The binder covers a surface of a DUF4280 domain-containing protein from Francisellaceae that consists mostly of loops, with one short helical stretch. It is rich in proline and other nonpolar residues, with a few polar side chains among them. All structures and effects on binding here are computed predictions, not measurements.

Target: MSNFVVNNALLKCSFGTTPTPLTILPKGSLVKGQSQLAATINDHIPMVNIKPFGMCNSPSNPAGMGKPIVPTPCPCVPIIPSPWTPPATKTKVNGQPALLKNAICMCVWGGQISINTPGQMIITAK

Starting binder: DEEFEKEIEEFLKEFVKQYKYFKKKGLSNLKALRKAKRIAKKNYKKKKFSKEAKKILKEYFKFLQ

Backbone model:
Amino acid sequence: MSNFVVNNALLKCSFGTTPTPLTILPKGSLVKGQSQLAATINDHIPMVNIKPFGMCNSPSNPAGMGKPIVPTPCPCVPIIPSPWTPPATKTKVNGQPALLKNAICMCVWGGQISINTPGQMIITAK
Amino acid sequence: DEEFEKEIEEFLKEFVKQYKYFKKKGLSNLKALRKAKRIAKKNYKKKKFSKEAKKILKEYFKFLQ
Repeated sequence: MSNFVVNNALLKCSFGTTPTPLTILPKGSLVKGQSQLAATINDHIPMVNIKPFGMCNSPSNPAGMGKPIVPTPCPCVPIIPSPWTPPATKTKVNGQPALLKNAICMCVWGGQISINTPGQMIITAK
Repeated sequence: DEEFEKEIEEFLKEFVKQYKYFKKKGLSNLKALRKAKRIAKKNYKKKKFSKEAKKILKEYFKFLQ
């Protein structure tokens, strides 16, 4: 059992300097939790669902390459090729597994993206 | 609406595949990125993308300068 994740959930990246809100776009049926759009594991598209985490401290981030001191904070440029994991096993939103608070996804620059607050605290699922 | 998200996801997956290929070949992070970016831009010009996908991919290329 984990908290159901909705629009405006607060995300953090292990190399990011600033948390950023999760953005869920309306799709199909408007499935909501506590008046916010429900998230799925497929809501991981950079610049759409997951916006930059401010600056990035990852030594693998190419925006900081060529600077004399590494790691140097550089602009966050998220690339997230895989969905959030693990998926909800029993709950789907518009045919896709629901996103739960315990899920993570990975940025190619080595950052682990996690859910700091799920955007609602009442509804749990599995 | 869903179509453009899939277009972006597929494009970025191919970009990551190319980046990883060049890293496996021994290129530095920066050189691998630049080669993968050049291939991605060539493929971008060849493919038909929705208006929404083009807008987002153009912004993404600006960040990858």

The start, which has no reliably predicted placement on the target, is the first working design. Each variant is built on the current working design and compared with it. Substituted positions always belong to the binder.

## Variant 1

With L12N, K13I and F15R, all in helix 1, the variant ranks worse. Neither design docks convincingly, so contacts cannot explain the drop, and the start stays in place.

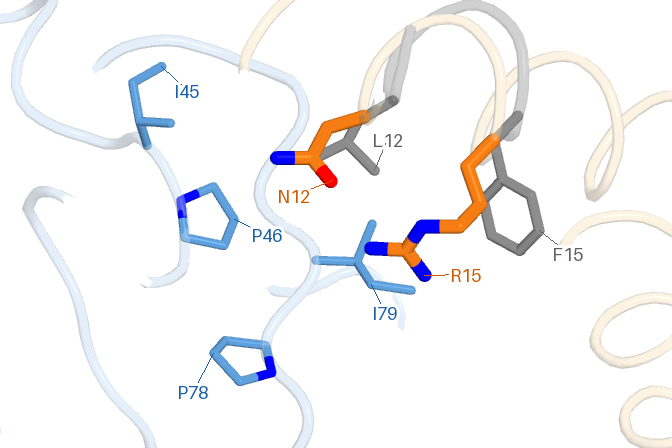
F15R and L12N near target I45, P46, P78 and I79, with old side chains gray, new ones orange and target residues blue. In every panel, a dashed line is a polar contact in that particular model; the text follows the consensus of the predictions, so the two can differ.

## Variant 2

K20R, L33M and F63I give a design that ranks better, and all three carry forward. A defined interface appears: M33 in helix 2 rests against target P62 and W109, I63 in helix 3 meets target M47 and V77, and R20 grazes target V108. Matching nonpolar surfaces plausibly helps, though no single substitution can be credited.

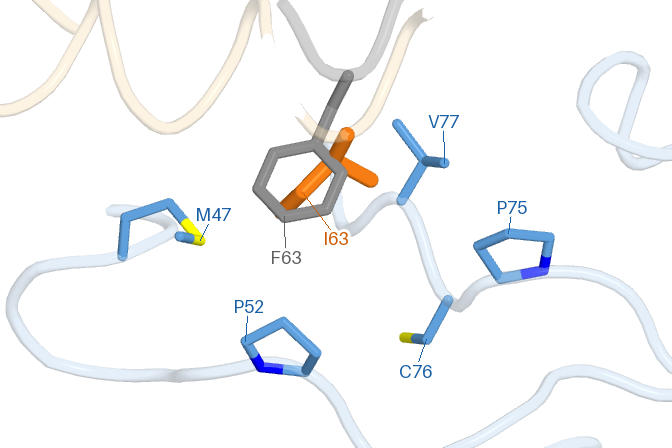
F63I with target M47, P52, P75, C76 and V77.

## Variant 3

E2D and I8L leave the ranking about level and are not kept. D2, near the N-terminus, turns a simple contact with target K27 into a salt bridge. However, L8 only brushes target I45 and V48, where I8 sat firmly against I45, and binder I63 loses target M47. Gains and losses may cancel.

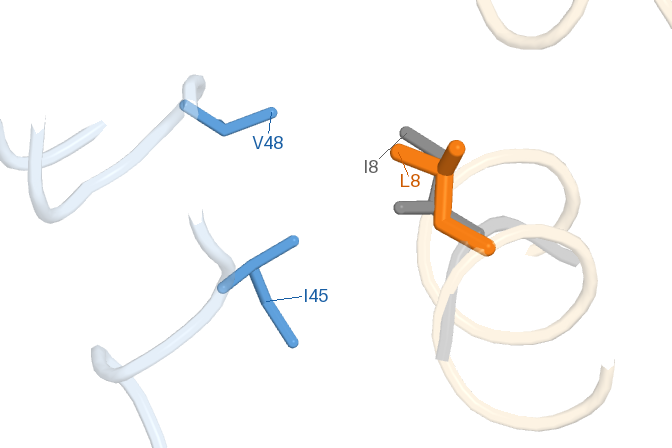
I8L beside target I45 and V48.

## Variant 4

The pair E2T and E9R is superior by the score and joins the working design. In helix 1, R9 trades glutamate's hydrogen bond to target H44 for one to the backbone of target N42, while still touching target I45. T2 leaves target K27, which now forms a salt bridge with binder D1. These new bonds may outweigh the repulsion expected between R9 and K27.

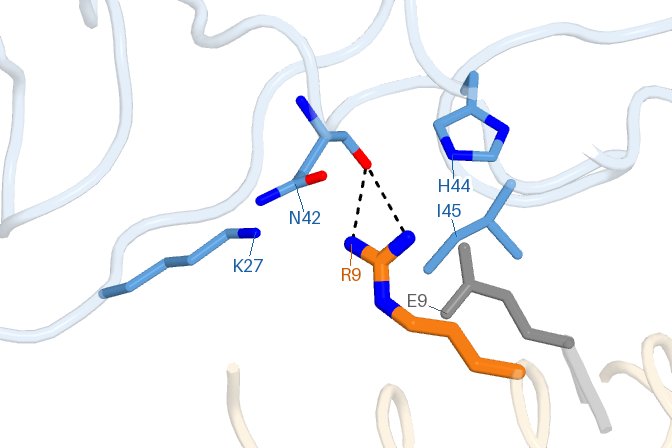
E9R among target K27, N42, H44 and I45.

## Variant 5

L12V with N29P makes little difference to the ranking, so the working design stands. V12 keeps target P46 and adds P81. In helix 2, P29 gives up asparagine's hydrogen bond to the target S60 backbone and lies against target P62 and M65, while binder L30 loses M65. It looks like an even exchange.

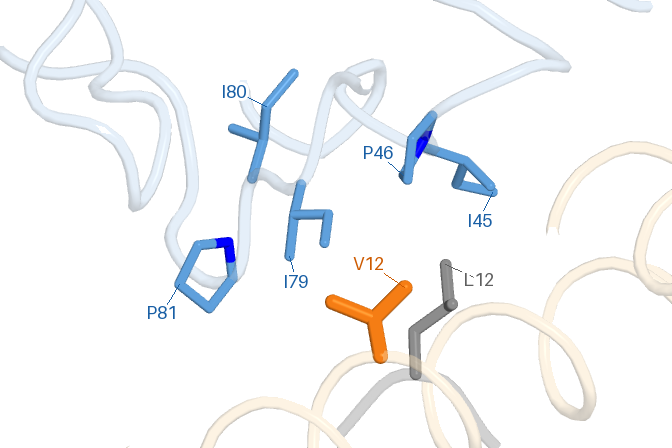
L12V near target I45, P46, I79, I80 and P81.

## Variant 6

E5S plus L64I ranks worse and is dropped. E5 in helix 1 had a salt bridge to target K27 and leaned on target I45; short, neutral serine loses the bridge and hardly reaches I45. Binder D1 loses its K27 bridge too. Since I64 keeps leucine's contact with target V77, the lost charge pairing is the likelier cause.

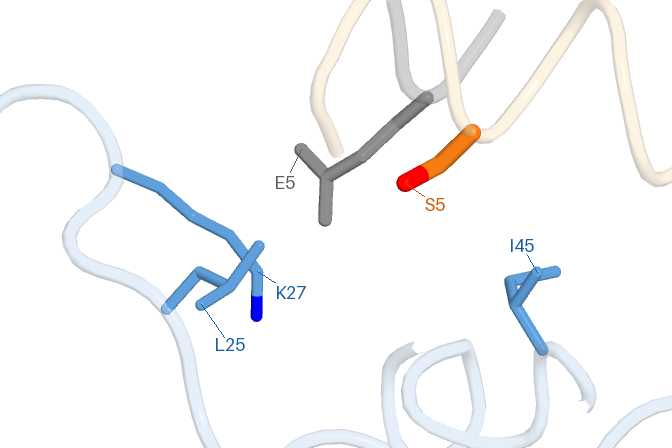
E5S with target L25, K27 and I45.

## Variant 7

L12V and I63L together rank better, and both are adopted. Their own partners are unchanged: target P46 for position 12, and target M47 and V77 for position 63. Elsewhere, binder F4 gains target V48, binder Y60 gains target P78, and binder Q65 makes a backbone hydrogen bond with target G64. The altered side-chain shapes may let the whole binder settle more closely.

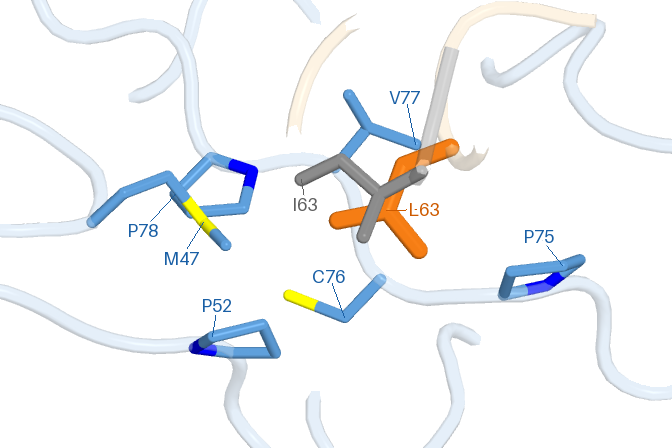
I63L with target M47, P52, P75, C76, V77 and P78.

## Variant 8

N29W, M33V and R34Y, all in helix 2, are far inferior by the score and are discarded. W29 spreads over target S60, N61, P62 and M65 but loses the S60 hydrogen bond. V33 keeps methionine's partners, and Y34 has no lasting contact where arginine skimmed target G66. Binder Y60 and Q65 also lose their newly gained contacts, so the added bulk may shift the pose.

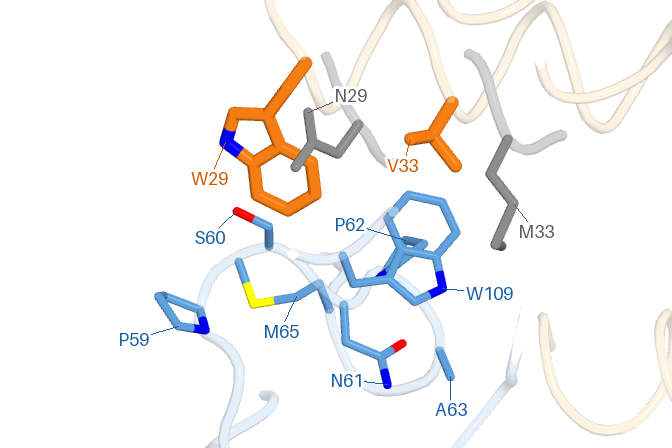
N29W and M33V facing target S60, N61, P62, M65 and W109.

## Variant 9

The ranking is far worse with R9K, L63F and L64M, and none is retained. K9 preserves the bond to the target N42 backbone, but the C-terminal end loosens. F63 loses target M47, M64 leaves target V77 for a faint touch on I79, and binder Q65 loses its backbone bond. This patch may fit leucine more easily than an aromatic ring or a flexible methionine.

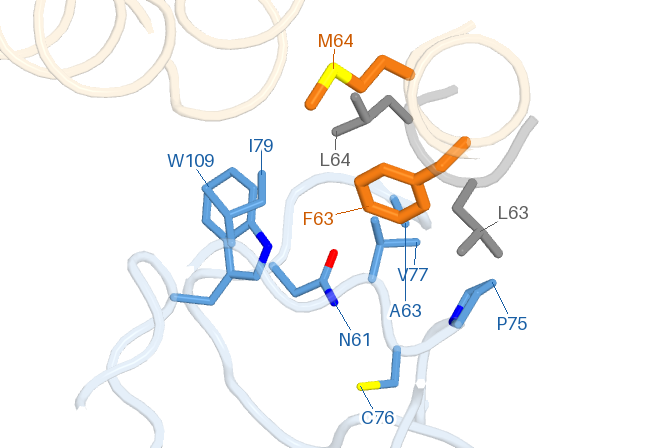
L63F and L64M near target P75, C76, V77, I79 and W109.

## Variant 10

R9K, L30D and I56V also rank far worse, leaving the working design as it was. K9 again bonds to target N42, and V56 in helix 3 still meets target V48. D30 loses leucine's contact with target P62 and puts a charge against target M65. Shielding a carboxylate from water is costly, which makes L30D a suspect, although lysine at position 9 is not cleared.

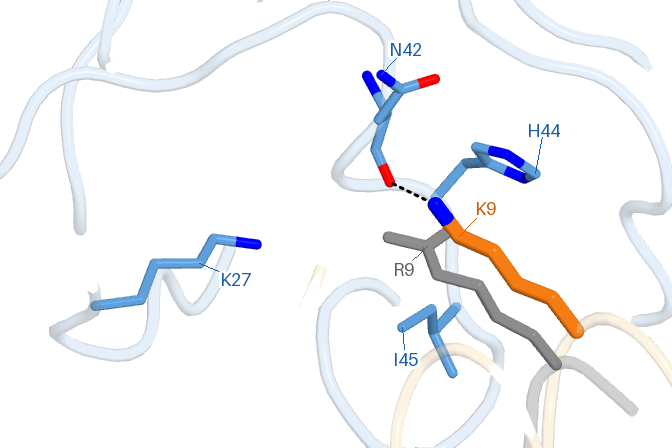
R9K among target K27, N42, H44 and I45.

## Variant 11

Y60N with L64Y is inferior by the score and is set aside. Y60 in helix 3 covered target P46, M47, V77 and P78; asparagine keeps only M47 and the hydrogen bond to the P78 backbone. Y64 adds a bond to target N61 and contacts with P62, A63 and W109, apparently too little to offset lost nonpolar coverage at position 60 and at binder F4.

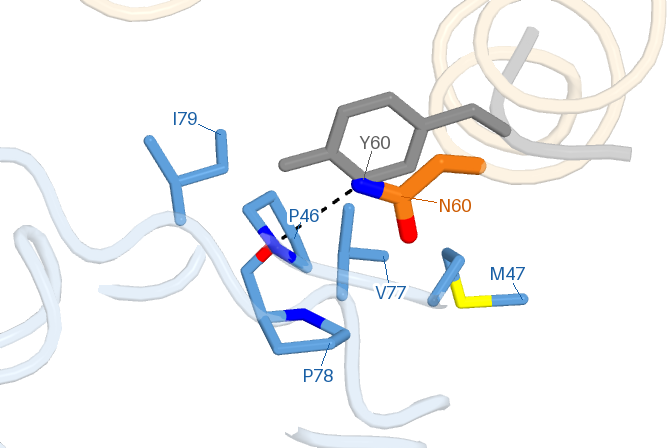
Y60N with target P46, M47, V77, P78 and I79.

## Variant 12

R9L, Y19Q and Y60K produce a far worse ranking and go no further. L9 cannot hydrogen-bond to target N42, and Q19 in helix 1 scarcely reaches target W109, which tyrosine lay against. K60 keeps the P78 backbone bond and most of tyrosine's target partners, but brings a charge into nonpolar surroundings. Any of the three could contribute.

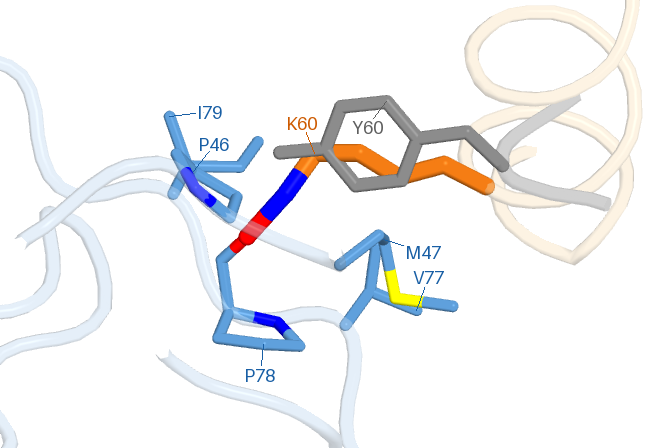
Y60K with target P46, M47, V77, P78 and I79.

## Variant 13

F4M, N29P and Y60I rank better and become part of the working design. M4 keeps target V48 but releases L25, and P29 again swaps the target S60 bond for contact with M65, alongside P62. I60 holds only target P46 and M47, so the P78 hydrogen bond is dispensable here. Meanwhile binder I8, F15 and Y19 gain target P46, W109 and V108, respectively, suggesting that helix 1 seats more snugly.

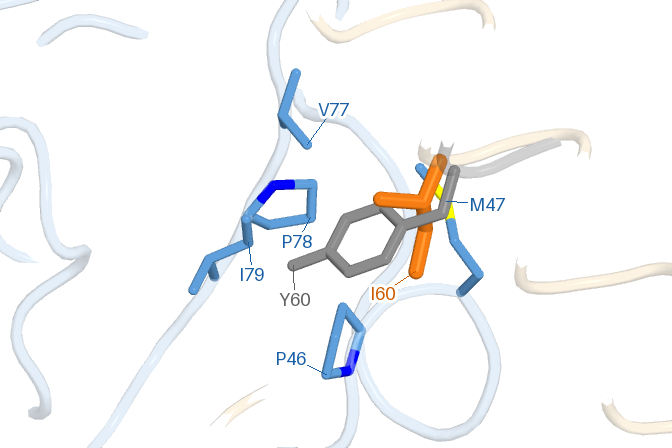
Y60I with target P46, M47, V77, P78 and I79.

## Variant 14

Y19S combined with L63V ranks worse and is not adopted. Y19 spanned target P62, V108 and W109, whereas serine makes no persistent contact, and binder P29 loses P62 as well. V63 keeps target P75, now leucine's partner, and adds V77. The missing ring at position 19 is therefore the more probable cause.

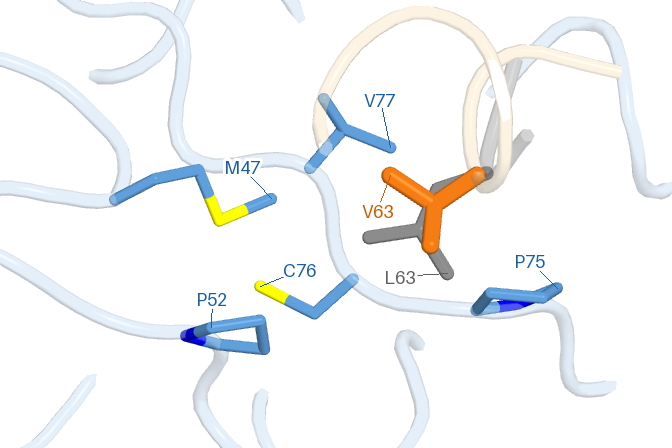
L63V with target M47, P52, P75, C76 and V77.

## Variant 15

F15K and Y19A are far inferior by the score, so both rings stay. F15 lay against target I79 and W109, next to the patch covered by Y19, and neither replacement holds on to the target. Binder P29 and I56 lose contacts too. Uncovering the hydrophobic surface around W109 probably accounts for much of the drop.

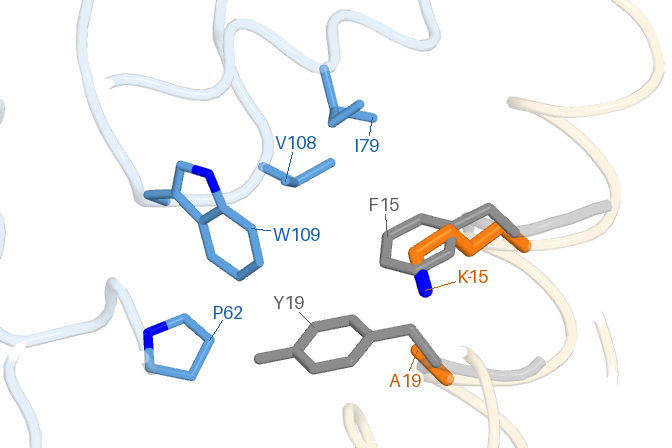
Y19A and F15K near target P62, I79, V108 and W109.

## Variant 16

With R9E and L63Y the design ranks worse, and neither carries forward. E9 bonds to target H44 in place of the N42 backbone, and binder D1 loses its salt bridge to target K27, reversing changes seen in variant 4. Y63 keeps target P75 and adds V77, so the contacts point more toward position 9, without isolating it.

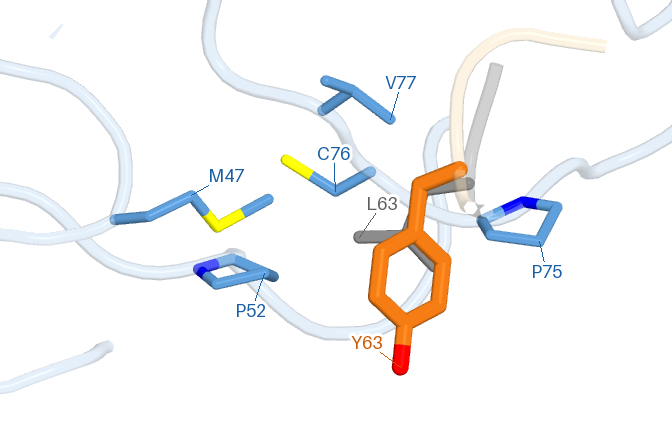
L63Y with target M47, P52, P75, C76 and V77.

## Variant 17

R9W, F15Y and I56V come out inferior by the score and are not kept. W9 lies against target H44 and P81, abandoning N42 and I45, and the salt bridge from binder D1 to target K27 disappears again. Y15 and V56 keep their predecessors' partners, which suggests the loss of arginine, though an extra hydroxyl at position 15 could also cost something.

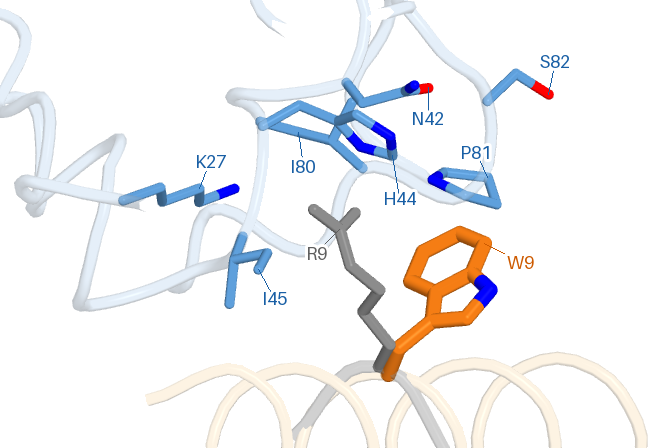
R9W near target K27, N42, H44, I45 and P81.

## What the predictions favor

Variant 13 is the best design overall, ranking far better than the start with a confidently predicted interface. It carries E2T, F4M, E9R, L12V, K20R, N29P, L33M, Y60I and F63L.

Final binder: DTEMEKEIREFVKEFVKQYRYFKKKGLSPLKAMRKAKRIAKKNYKKKKFSKEAKKILKEIFKLLQ

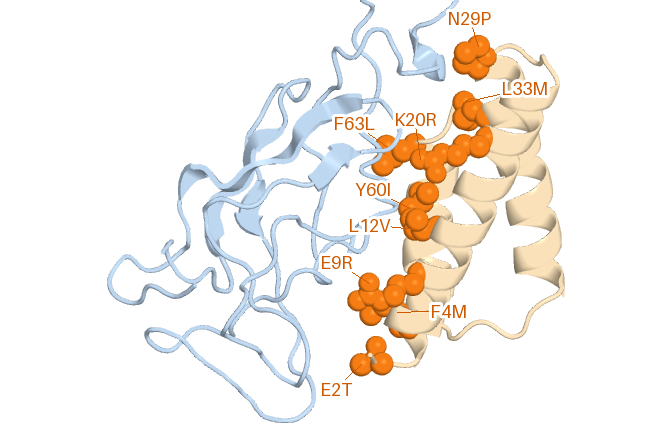
The final complex, with the target pale blue, the binder pale orange and side chains that differ from the start as orange spheres.

The predictions favor broad nonpolar coverage. Aromatic rings at binder positions 15 and 19 cover target W109 and nearby I79, V108 and P62. Binder M4, I8, V12 and V16 follow target V48, I45, P46 and P81, while P29, L30 and M33 gather around target P62. Medium-sized aliphatic side chains suit the other end, with binder I56 and I60 on target M47, L63 on P75, and L64 on V77 and I79.

At the polar edge, the models prefer acidic binder residues at 1 and 5, paired with target K27, and arginine at 9, reaching the target N42 backbone. Lysine makes that bond too but appears only in poorly ranked combinations, so the bond alone is no guarantee.

Because every variant changes several residues, the cautions are inferences. The predictions argue against small or polar replacements at binder positions 15 and 19, charges at 30 and 60, large rings at 29 and 63, and losing the acid at 5.